# Mutational analysis of a nanobody designed against Plasmid-related protein

The target is Plasmid-related protein, with the sequence: MTMEDTLLQRFGPLLSIAQLASVLHRSPDGLRISLRATNEWSQRINKARLKIGRRVYFRTSQIAKALSDESLY

The starting nanobody, numbered sequentially along its chain, is: EVQLVESGGGLVQPGGSLRLSCAASGFGFGFVPMSWVRQAPGKGLEWVATISSDGSRIDYVDSVKGRFTISRDNAKKSLYLQMNSLRAEDTAVYYCAAGLIIGPGGRLEFFYRGQGTLVTVSS

Predicted structure:
Amino acid sequence: MTMEDTLLQRFGPLLSIAQLASVLHRSPDGLRISLRATNEWSQRINKARLKIGRRVYFRTSQIAKALSDESLY
Amino acid sequence: EVQLVESGGGLVQPGGSLRLSCAASGFGFGFVPMSWVRQAPGKGLEWVATISSDGSRIDYVDSVKGRFTISRDNAKKSLYLQMNSLRAEDTAVYYCAAGLIIGPGGRLEFFYRGQGTLVTVSS
């Protein structure tokens, strides 16, 4: 089972900030702070970001892609 | 291809120390939280410790707090577990795991898990 399949089965097609924080082993507030930074880590994660009304979500497939990509380090 | 290769296990007397290493490849190591889990003979998997990708959050199971230290080196794509003051109940196969997802009912899920390294604590 791929990382994408695992995340989709567990969380569905969108992750809330709290769910993403759980996946990354971060607090939700700590994650919010990290995502405001202008660095390669935040840029990669924010590619998955999707705002629906006043709520922020992250596309699950794009998070899986971000975590699977070996090439940066 | 994802690989997680543990090393550093062995036989040690109570009160002794060991340092486990895990070499990782095939995924974005610097973006993924990493965990150690263990399986004692005849028992299920027990979560031991988790470290976030940048090291900012570290959690341990209560039974190892103060004795074990998890660390990582993202440049070397390596995860470590320093185990001090070892006890007989620490005897287990120790696995390096990428990711930690705690599902309904507290079930442990991982993206990837290694083959394990045996730690035996015995007089």

Binding has not been measured, and every structure and outcome described here is a computational prediction.

## 1. p.Gly28Asp/p.Phe31Ser

In the binder's CDR1 loop, Gly28 shares a backbone hydrogen bond with target Leu67, while Phe31 rests against target Trp41, Arg44, Leu72 and Tyr73. Put simply, these mutations are predicted to make the binder stick far less tightly than the starting design. No reliable binding geometry emerges, perhaps because polar residues suit this largely hydrophobic patch poorly.

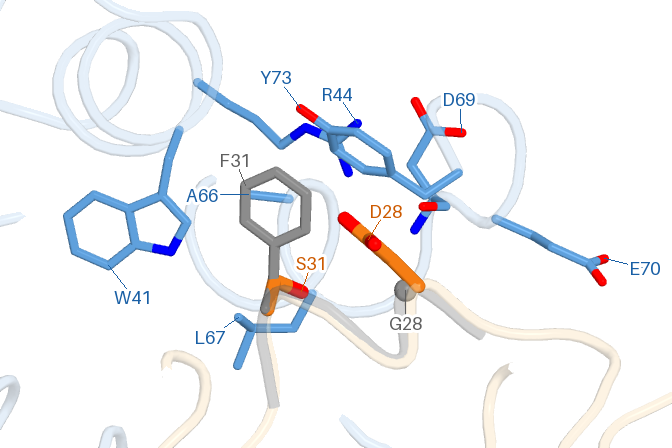
p.Gly28Asp/p.Phe31Ser overlaid on the earlier pose, with old side chains gray, new ones orange and target residues, including Trp41 and Leu67, blue. The close-ups each come from a single predicted structure, whose polar contacts are dashed; a bond that most other predictions lack is treated as absent in the text.

## 2. p.Phe31Asn/p.Asp59Ser

This mutant replaces binder Phe31, from the same patch, and CDR2 Asp59, which touches and hydrogen-bonds to target His25. Its predicted grip loosens greatly. The binder shifts, with Asn31 bonding to the target backbone at Ala66, Leu67 and Asp69, and Ser59 still bonding to His25. These bonds apparently cannot offset the missing ring and the backbone bonds lost at binder Gly26 and Gly28.

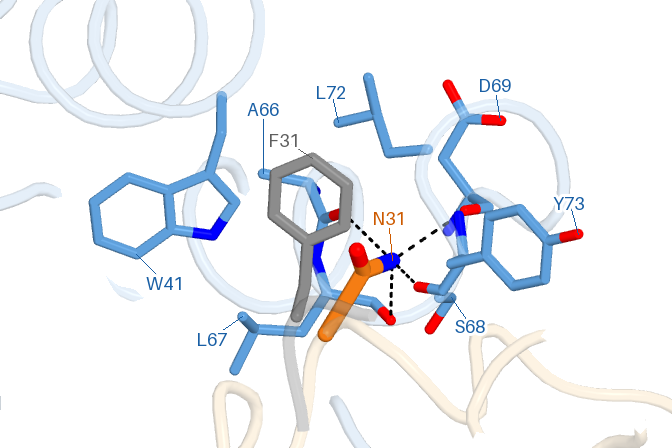
p.Phe31Asn with target Ala66, Leu67 and Asp69.

## 3. p.Ser53Tyr/p.Asp54Gln

Binder Ser53 and Asp54, in CDR2, engage target Arg26 through a hydrogen bond and a salt bridge, respectively. Introducing the mutations decreases predicted affinity. Tyr53 lies against target Trp41, and Gln54 offers Arg26 only a hydrogen bond, probably a poor substitute for a charge pair.

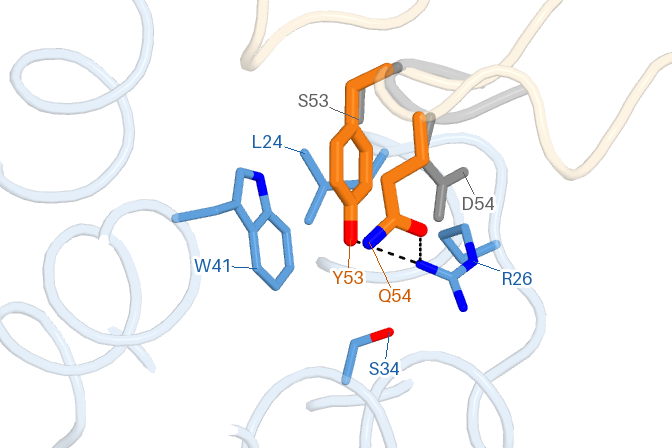
p.Ser53Tyr/p.Asp54Gln with target Arg26 and Trp41.

## 4. p.Gly28Ala/p.Phe31Leu

Binder Gly28, bonded to target Leu67, gains a methyl group, while Phe31, against target Trp41, Arg44, Leu72 and Tyr73, becomes aliphatic. The pair leaves the modelled hold tighter, and this mutant becomes the best design so far. Ala28 keeps the backbone bond and also packs against Leu67, while Leu31 touches Trp41, Arg44 and Leu67. Closer hydrophobic packing around Leu67 is a plausible cause, although neither mutation can be credited alone.

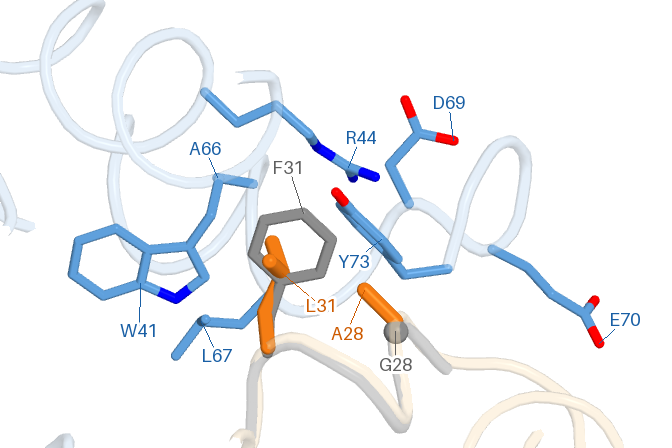
p.Gly28Ala/p.Phe31Leu with target Trp41, Arg44 and Leu67.

## 5. p.Phe27Arg/p.Pro104Asp

Binder Phe27, in CDR1, touches target Ser68, whereas Pro104, in CDR3, has no stable partner. The mutations are predicted to make the binder stick much less tightly than the best design so far. The complex is too uncertain to interpret, but losing an aromatic ring and a rigid proline may disturb both loops.

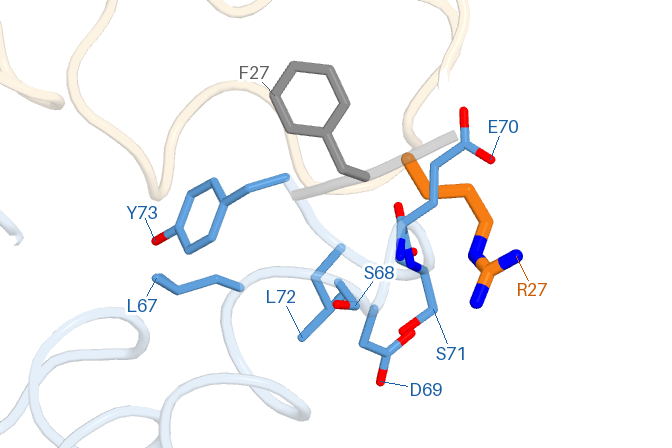
p.Phe27Arg overlaid on the earlier pose, with target Ser68 and Glu70.

## 6. p.Phe27Met/p.Leu31Thr

Binder Phe27 meets target Ser68, and Leu31 covers target Trp41, Arg44 and Leu67. The mutant's computed grip loosens sharply. Met27 only grazes target Glu70, while Thr31 contacts target Trp41 and Tyr73. Binder Ala28 loses its bond to Leu67 and Ser52 its contact with target His25, suggesting a poorer fit across both loops.

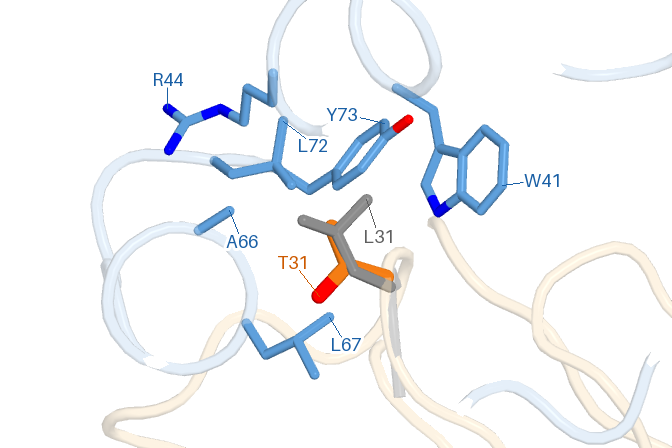
p.Leu31Thr with target Trp41, Leu67 and Tyr73.

## 7. p.Phe27Leu/p.Ala28Val

Binder Phe27 and Ala28 lie against target Ser68 and Leu67, respectively. Introducing branched side chains at both greatly decreases predicted affinity. The binder cannot be placed reliably, so CDR1 may depend on particular shapes as well as hydrophobicity.

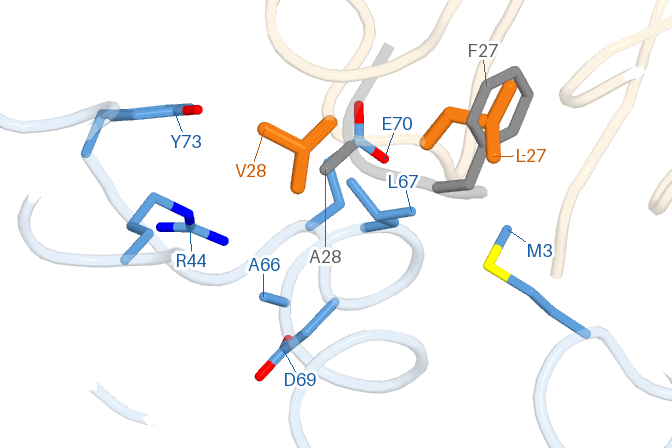
p.Phe27Leu/p.Ala28Val with target Leu67 and Glu70.

## 8. p.Ala28Trp/p.Asp54Thr

Binder Ala28 sits against target Leu67, and Asp54 pairs with target Arg26. The mutations leave the expected hold far looser. No dependable pose results, and both crowding in CDR1 and removal of the negative charge could contribute.

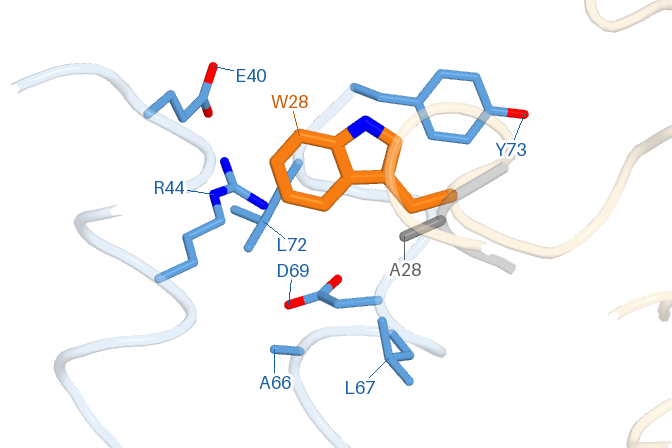
p.Ala28Trp with target Glu40, Arg44 and Leu67.

## 9. p.Phe29Lys/p.Thr50Leu

Binder Phe29, in CDR1, makes no lasting contact, while Thr50, in CDR2, touches target His25. Put simply, the mutant is predicted to stick far less tightly. Its placement is unresolved, so contacts cannot explain the loss.

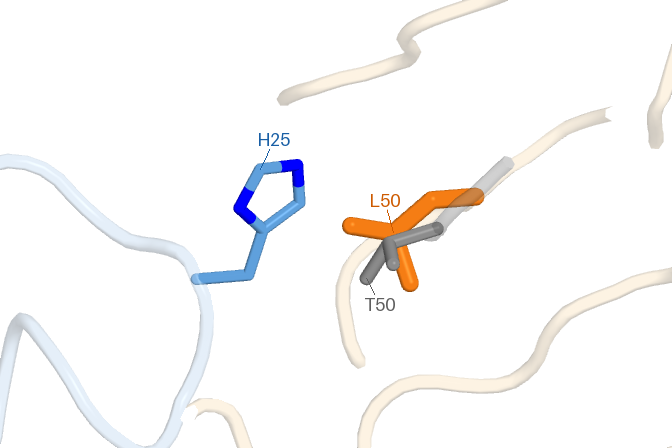
p.Thr50Leu with target His25.

## 10. p.Ile101Arg/p.Gly103Val

In CDR3, Ile101 packs against target Arg10, which Gly103 only brushes. The mutant's predicted grip loosens. Neither new residue holds a contact, although binder Leu100 and Phe111 now reach target Val23 and Thr6, respectively. Lost packing and repulsion between the arginines are plausible causes.

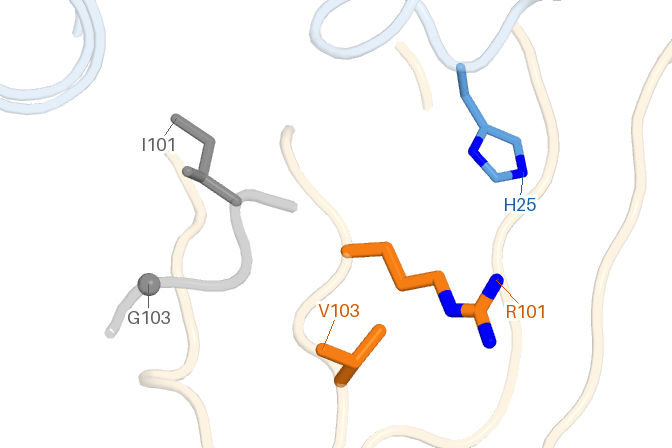
p.Ile101Arg/p.Gly103Val with target His25, the earlier binder overlaid on the new pose.

## 11. p.Ala28Trp/p.Thr50Leu

Binder Ala28 bonds to the backbone of target Leu67, and Thr50 touches target His25. Enlarging both greatly decreases computed affinity. Leu50 still meets His25, but Trp28 leaves Leu67 for target Glu40 and Arg44, and binder Leu31 trades Arg44 for target Ile45. The indole probably cannot fit where the backbone bond forms.

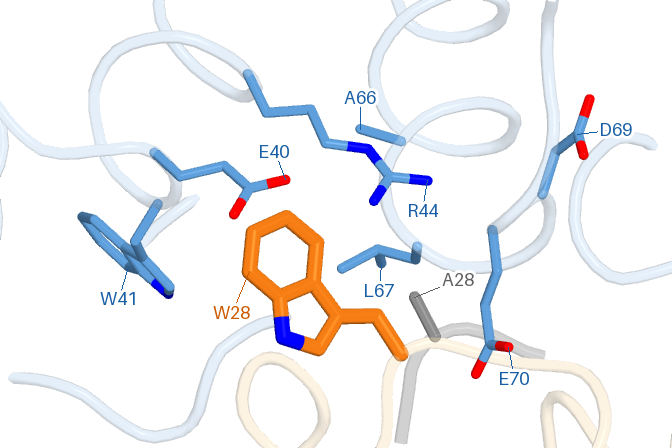
p.Ala28Trp with target Glu40, Trp41, Arg44 and Leu67.

## 12. p.Gly26Tyr/p.Tyr112Asn

The backbone of CDR1 Gly26 bonds to target Glu70, and CDR3 Tyr112 touches target Met3. The mutations leave the predicted hold about as it was and are not kept. Tyr26 skims target Ser68 and Glu70, Asn112 has no steady partner, and binder Leu31 loses target Arg44. New contacts from binder Phe27 to Met3 and Phe111 to target Thr6 may compensate.

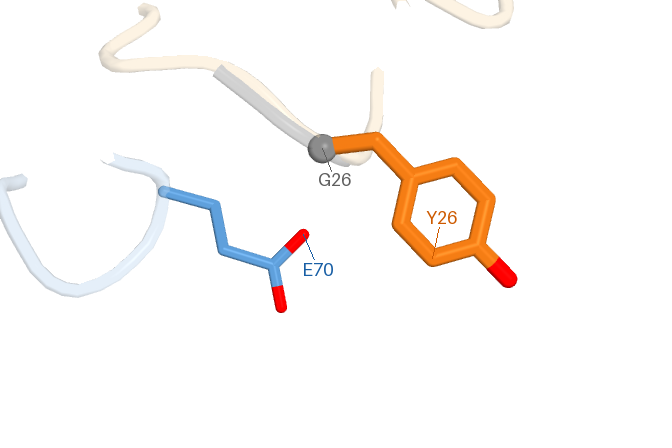
p.Gly26Tyr with target Glu70.

## 13. p.Arg57Ser/p.Phe111Arg

CDR2 Arg57 lies against target His25, while CDR3 Phe111 covers target Met3, Leu7 and Val23. These mutations are predicted to make the binder stick much less tightly. No convincing complex forms, possibly because arginine brings charge to a nonpolar surface while serine covers less of His25.

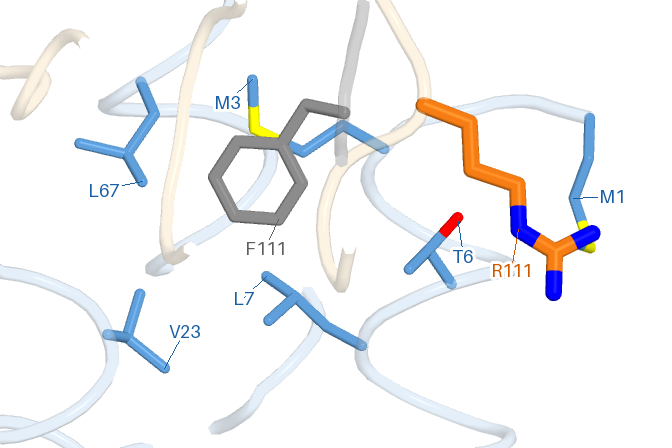
p.Phe111Arg overlaid on the earlier pose, with target Met3, Leu7 and Val23.

## 14. p.Ala28Tyr/p.Phe111Thr

Binder Ala28 adjoins target Leu67, and Phe111 spans target Met3, Leu7 and Val23. The mutant's modelled grip loosens drastically. Its geometry is uncertain, but tyrosine may be too large for the first site and threonine too small and polar for the second.

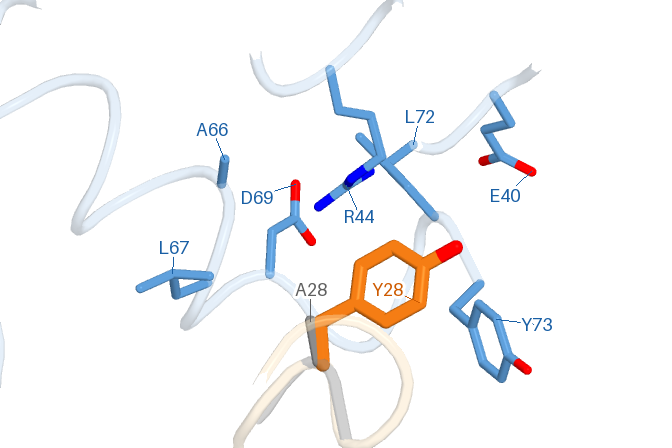
p.Ala28Tyr with target Arg44 and Leu67.

## 15. p.Ser52His/p.Arg57Thr

Binder Ser52 and Arg57, in CDR2, both touch target His25. Introducing the mutations strongly decreases predicted affinity. Thr57 retains that contact, and His52 bonds to target Arg26 and the backbone of target Leu24. However, binder Ser53 loses Arg26 and Leu31 loses target Arg44, suggesting that the new interactions displace established ones.

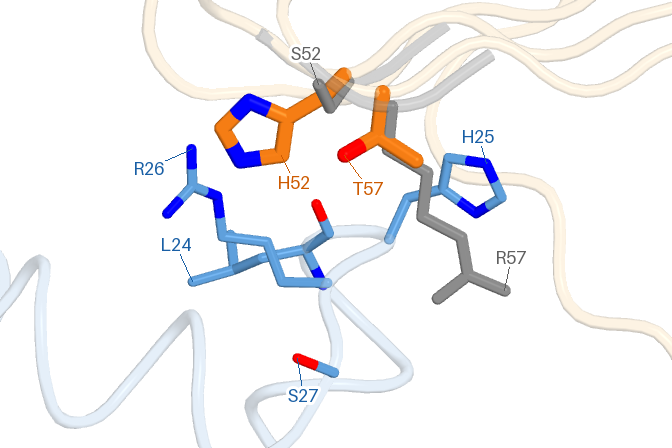
p.Ser52His/p.Arg57Thr with target Leu24, His25 and Arg26.

## 16. p.Arg57Ser/p.Asp59Leu

Binder Arg57 and Asp59 both contact target His25, with Asp59 supplying a hydrogen bond. The mutations leave the computed hold far looser. Ser57 scarcely reaches the histidine, and Leu59 touches it without bonding, so His25 probably needs both coverage and a polar partner.

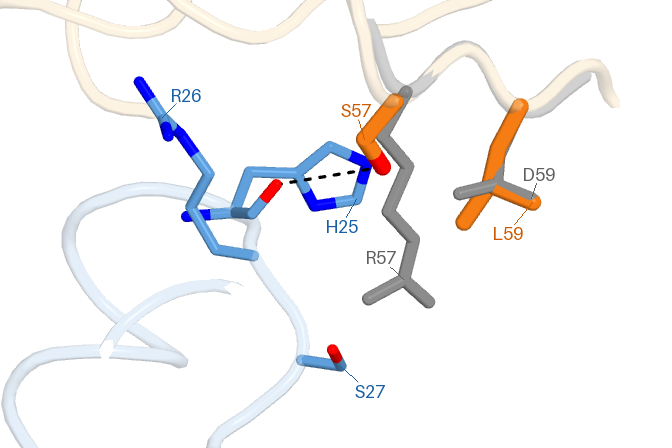
p.Arg57Ser/p.Asp59Leu with target His25, Arg26 and Ser27.

## 17. p.Ala28Val/p.Gly103Tyr

Binder Ala28 bonds to target Leu67, and Gly103 lightly touches target Arg10. Put simply, the mutant is expected to stick less tightly. Val28 keeps the bond and also meets target Glu70, Tyr103 lies against Arg10, and binder Glu109 and Phe111 reach target Thr6. Binder Gly26, however, loses its bond to Glu70, perhaps through crowding by valine.

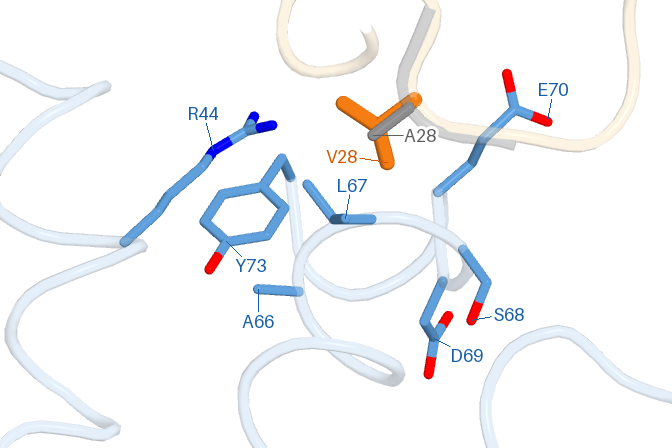
p.Ala28Val with target Leu67 and Glu70.

## 18. p.Leu100Ala/p.Leu108Gly

In CDR3, Leu100 grazes target Ser22, and Leu108 has no consistent contact. The mutant's predicted grip tightens, making it the best design so far. Ala100 packs against target His25 and binder Phe111 gains target Thr6, while Gly108 remains unengaged. Reduced bulk and added flexibility may let the loop settle closer, although the two contributions cannot be separated.

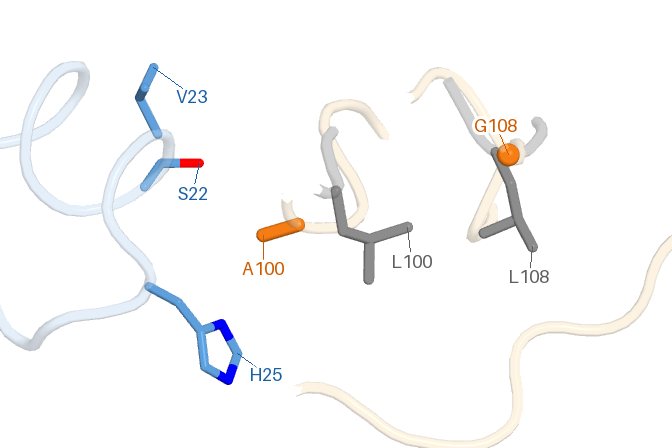
p.Leu100Ala/p.Leu108Gly with target Ser22, Val23 and His25.

## 19. p.Gly55Ser/p.Glu109Leu

Neither CDR2 Gly55 nor CDR3 Glu109 contacts the target steadily. Introducing the mutations increases predicted affinity, and both are kept. Ser55 stays unengaged, but Leu109 packs against target Arg10, Phe11 and Val23. Binder Phe29 gains a backbone bond to target Tyr73, and Ile102 meets target Ser22. The added packing plausibly outweighs binder Phe111 losing target Leu67 and binder Arg107 approaching the like-charged Arg10, though Ser55 may also contribute.

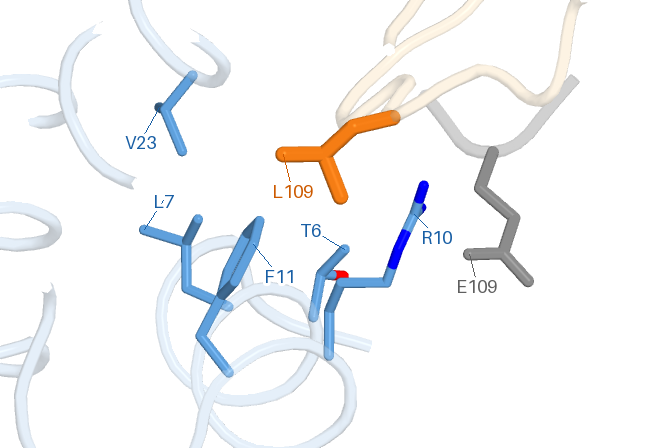
p.Glu109Leu with target Arg10, Phe11 and Val23.

## The best design and what the target favors

The best design carries p.Gly28Ala/p.Phe31Leu/p.Gly55Ser/p.Leu100Ala/p.Leu108Gly/p.Glu109Leu. Its interface is modelled with confidence, and it is predicted to bind far better than the starting nanobody.

Its sequence is: EVQLVESGGGLVQPGGSLRLSCAASGFAFGLVPMSWVRQAPGKGLEWVATISSDSSRIDYVDSVKGRFTISRDNAKKSLYLQMNSLRAEDTAVYYCAAGAIIGPGGRGLFFYRGQGTLVTVSS

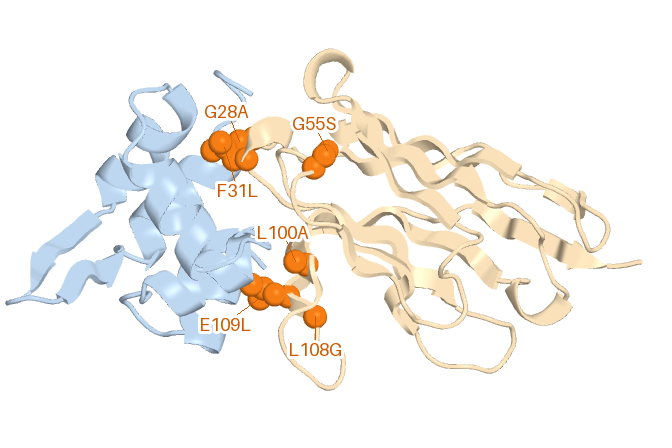
The final complex, with the target pale blue, the binder pale orange and side chains that differ from the start as orange spheres.

In CDR1, the predictions favor a small residue at position 28, preserving the backbone bond to target Leu67, and a hydrophobic leucine at 31 against target Trp41, Arg44 and Leu67. They also favor retaining binder Phe27. In CDR2, they favor keeping Thr50, Ser52, Arg57 and Asp59 around target His25, with a hydroxyl at 53 and a carboxylate at 54 for target Arg26. In CDR3, they favor small residues at 100 and 108, leucine at 109 against target Arg10, Phe11 and Val23, and phenylalanine at 111 against target Met3, Thr6 and Leu7.

Because every mutant changes two residues, these preferences remain inferences. Within that limit, the predictions argue against bulk at binder position 28, polar side chains at 31 or 111, arginine at 101, and any loss of the CDR2 bonds to target His25 and Arg26.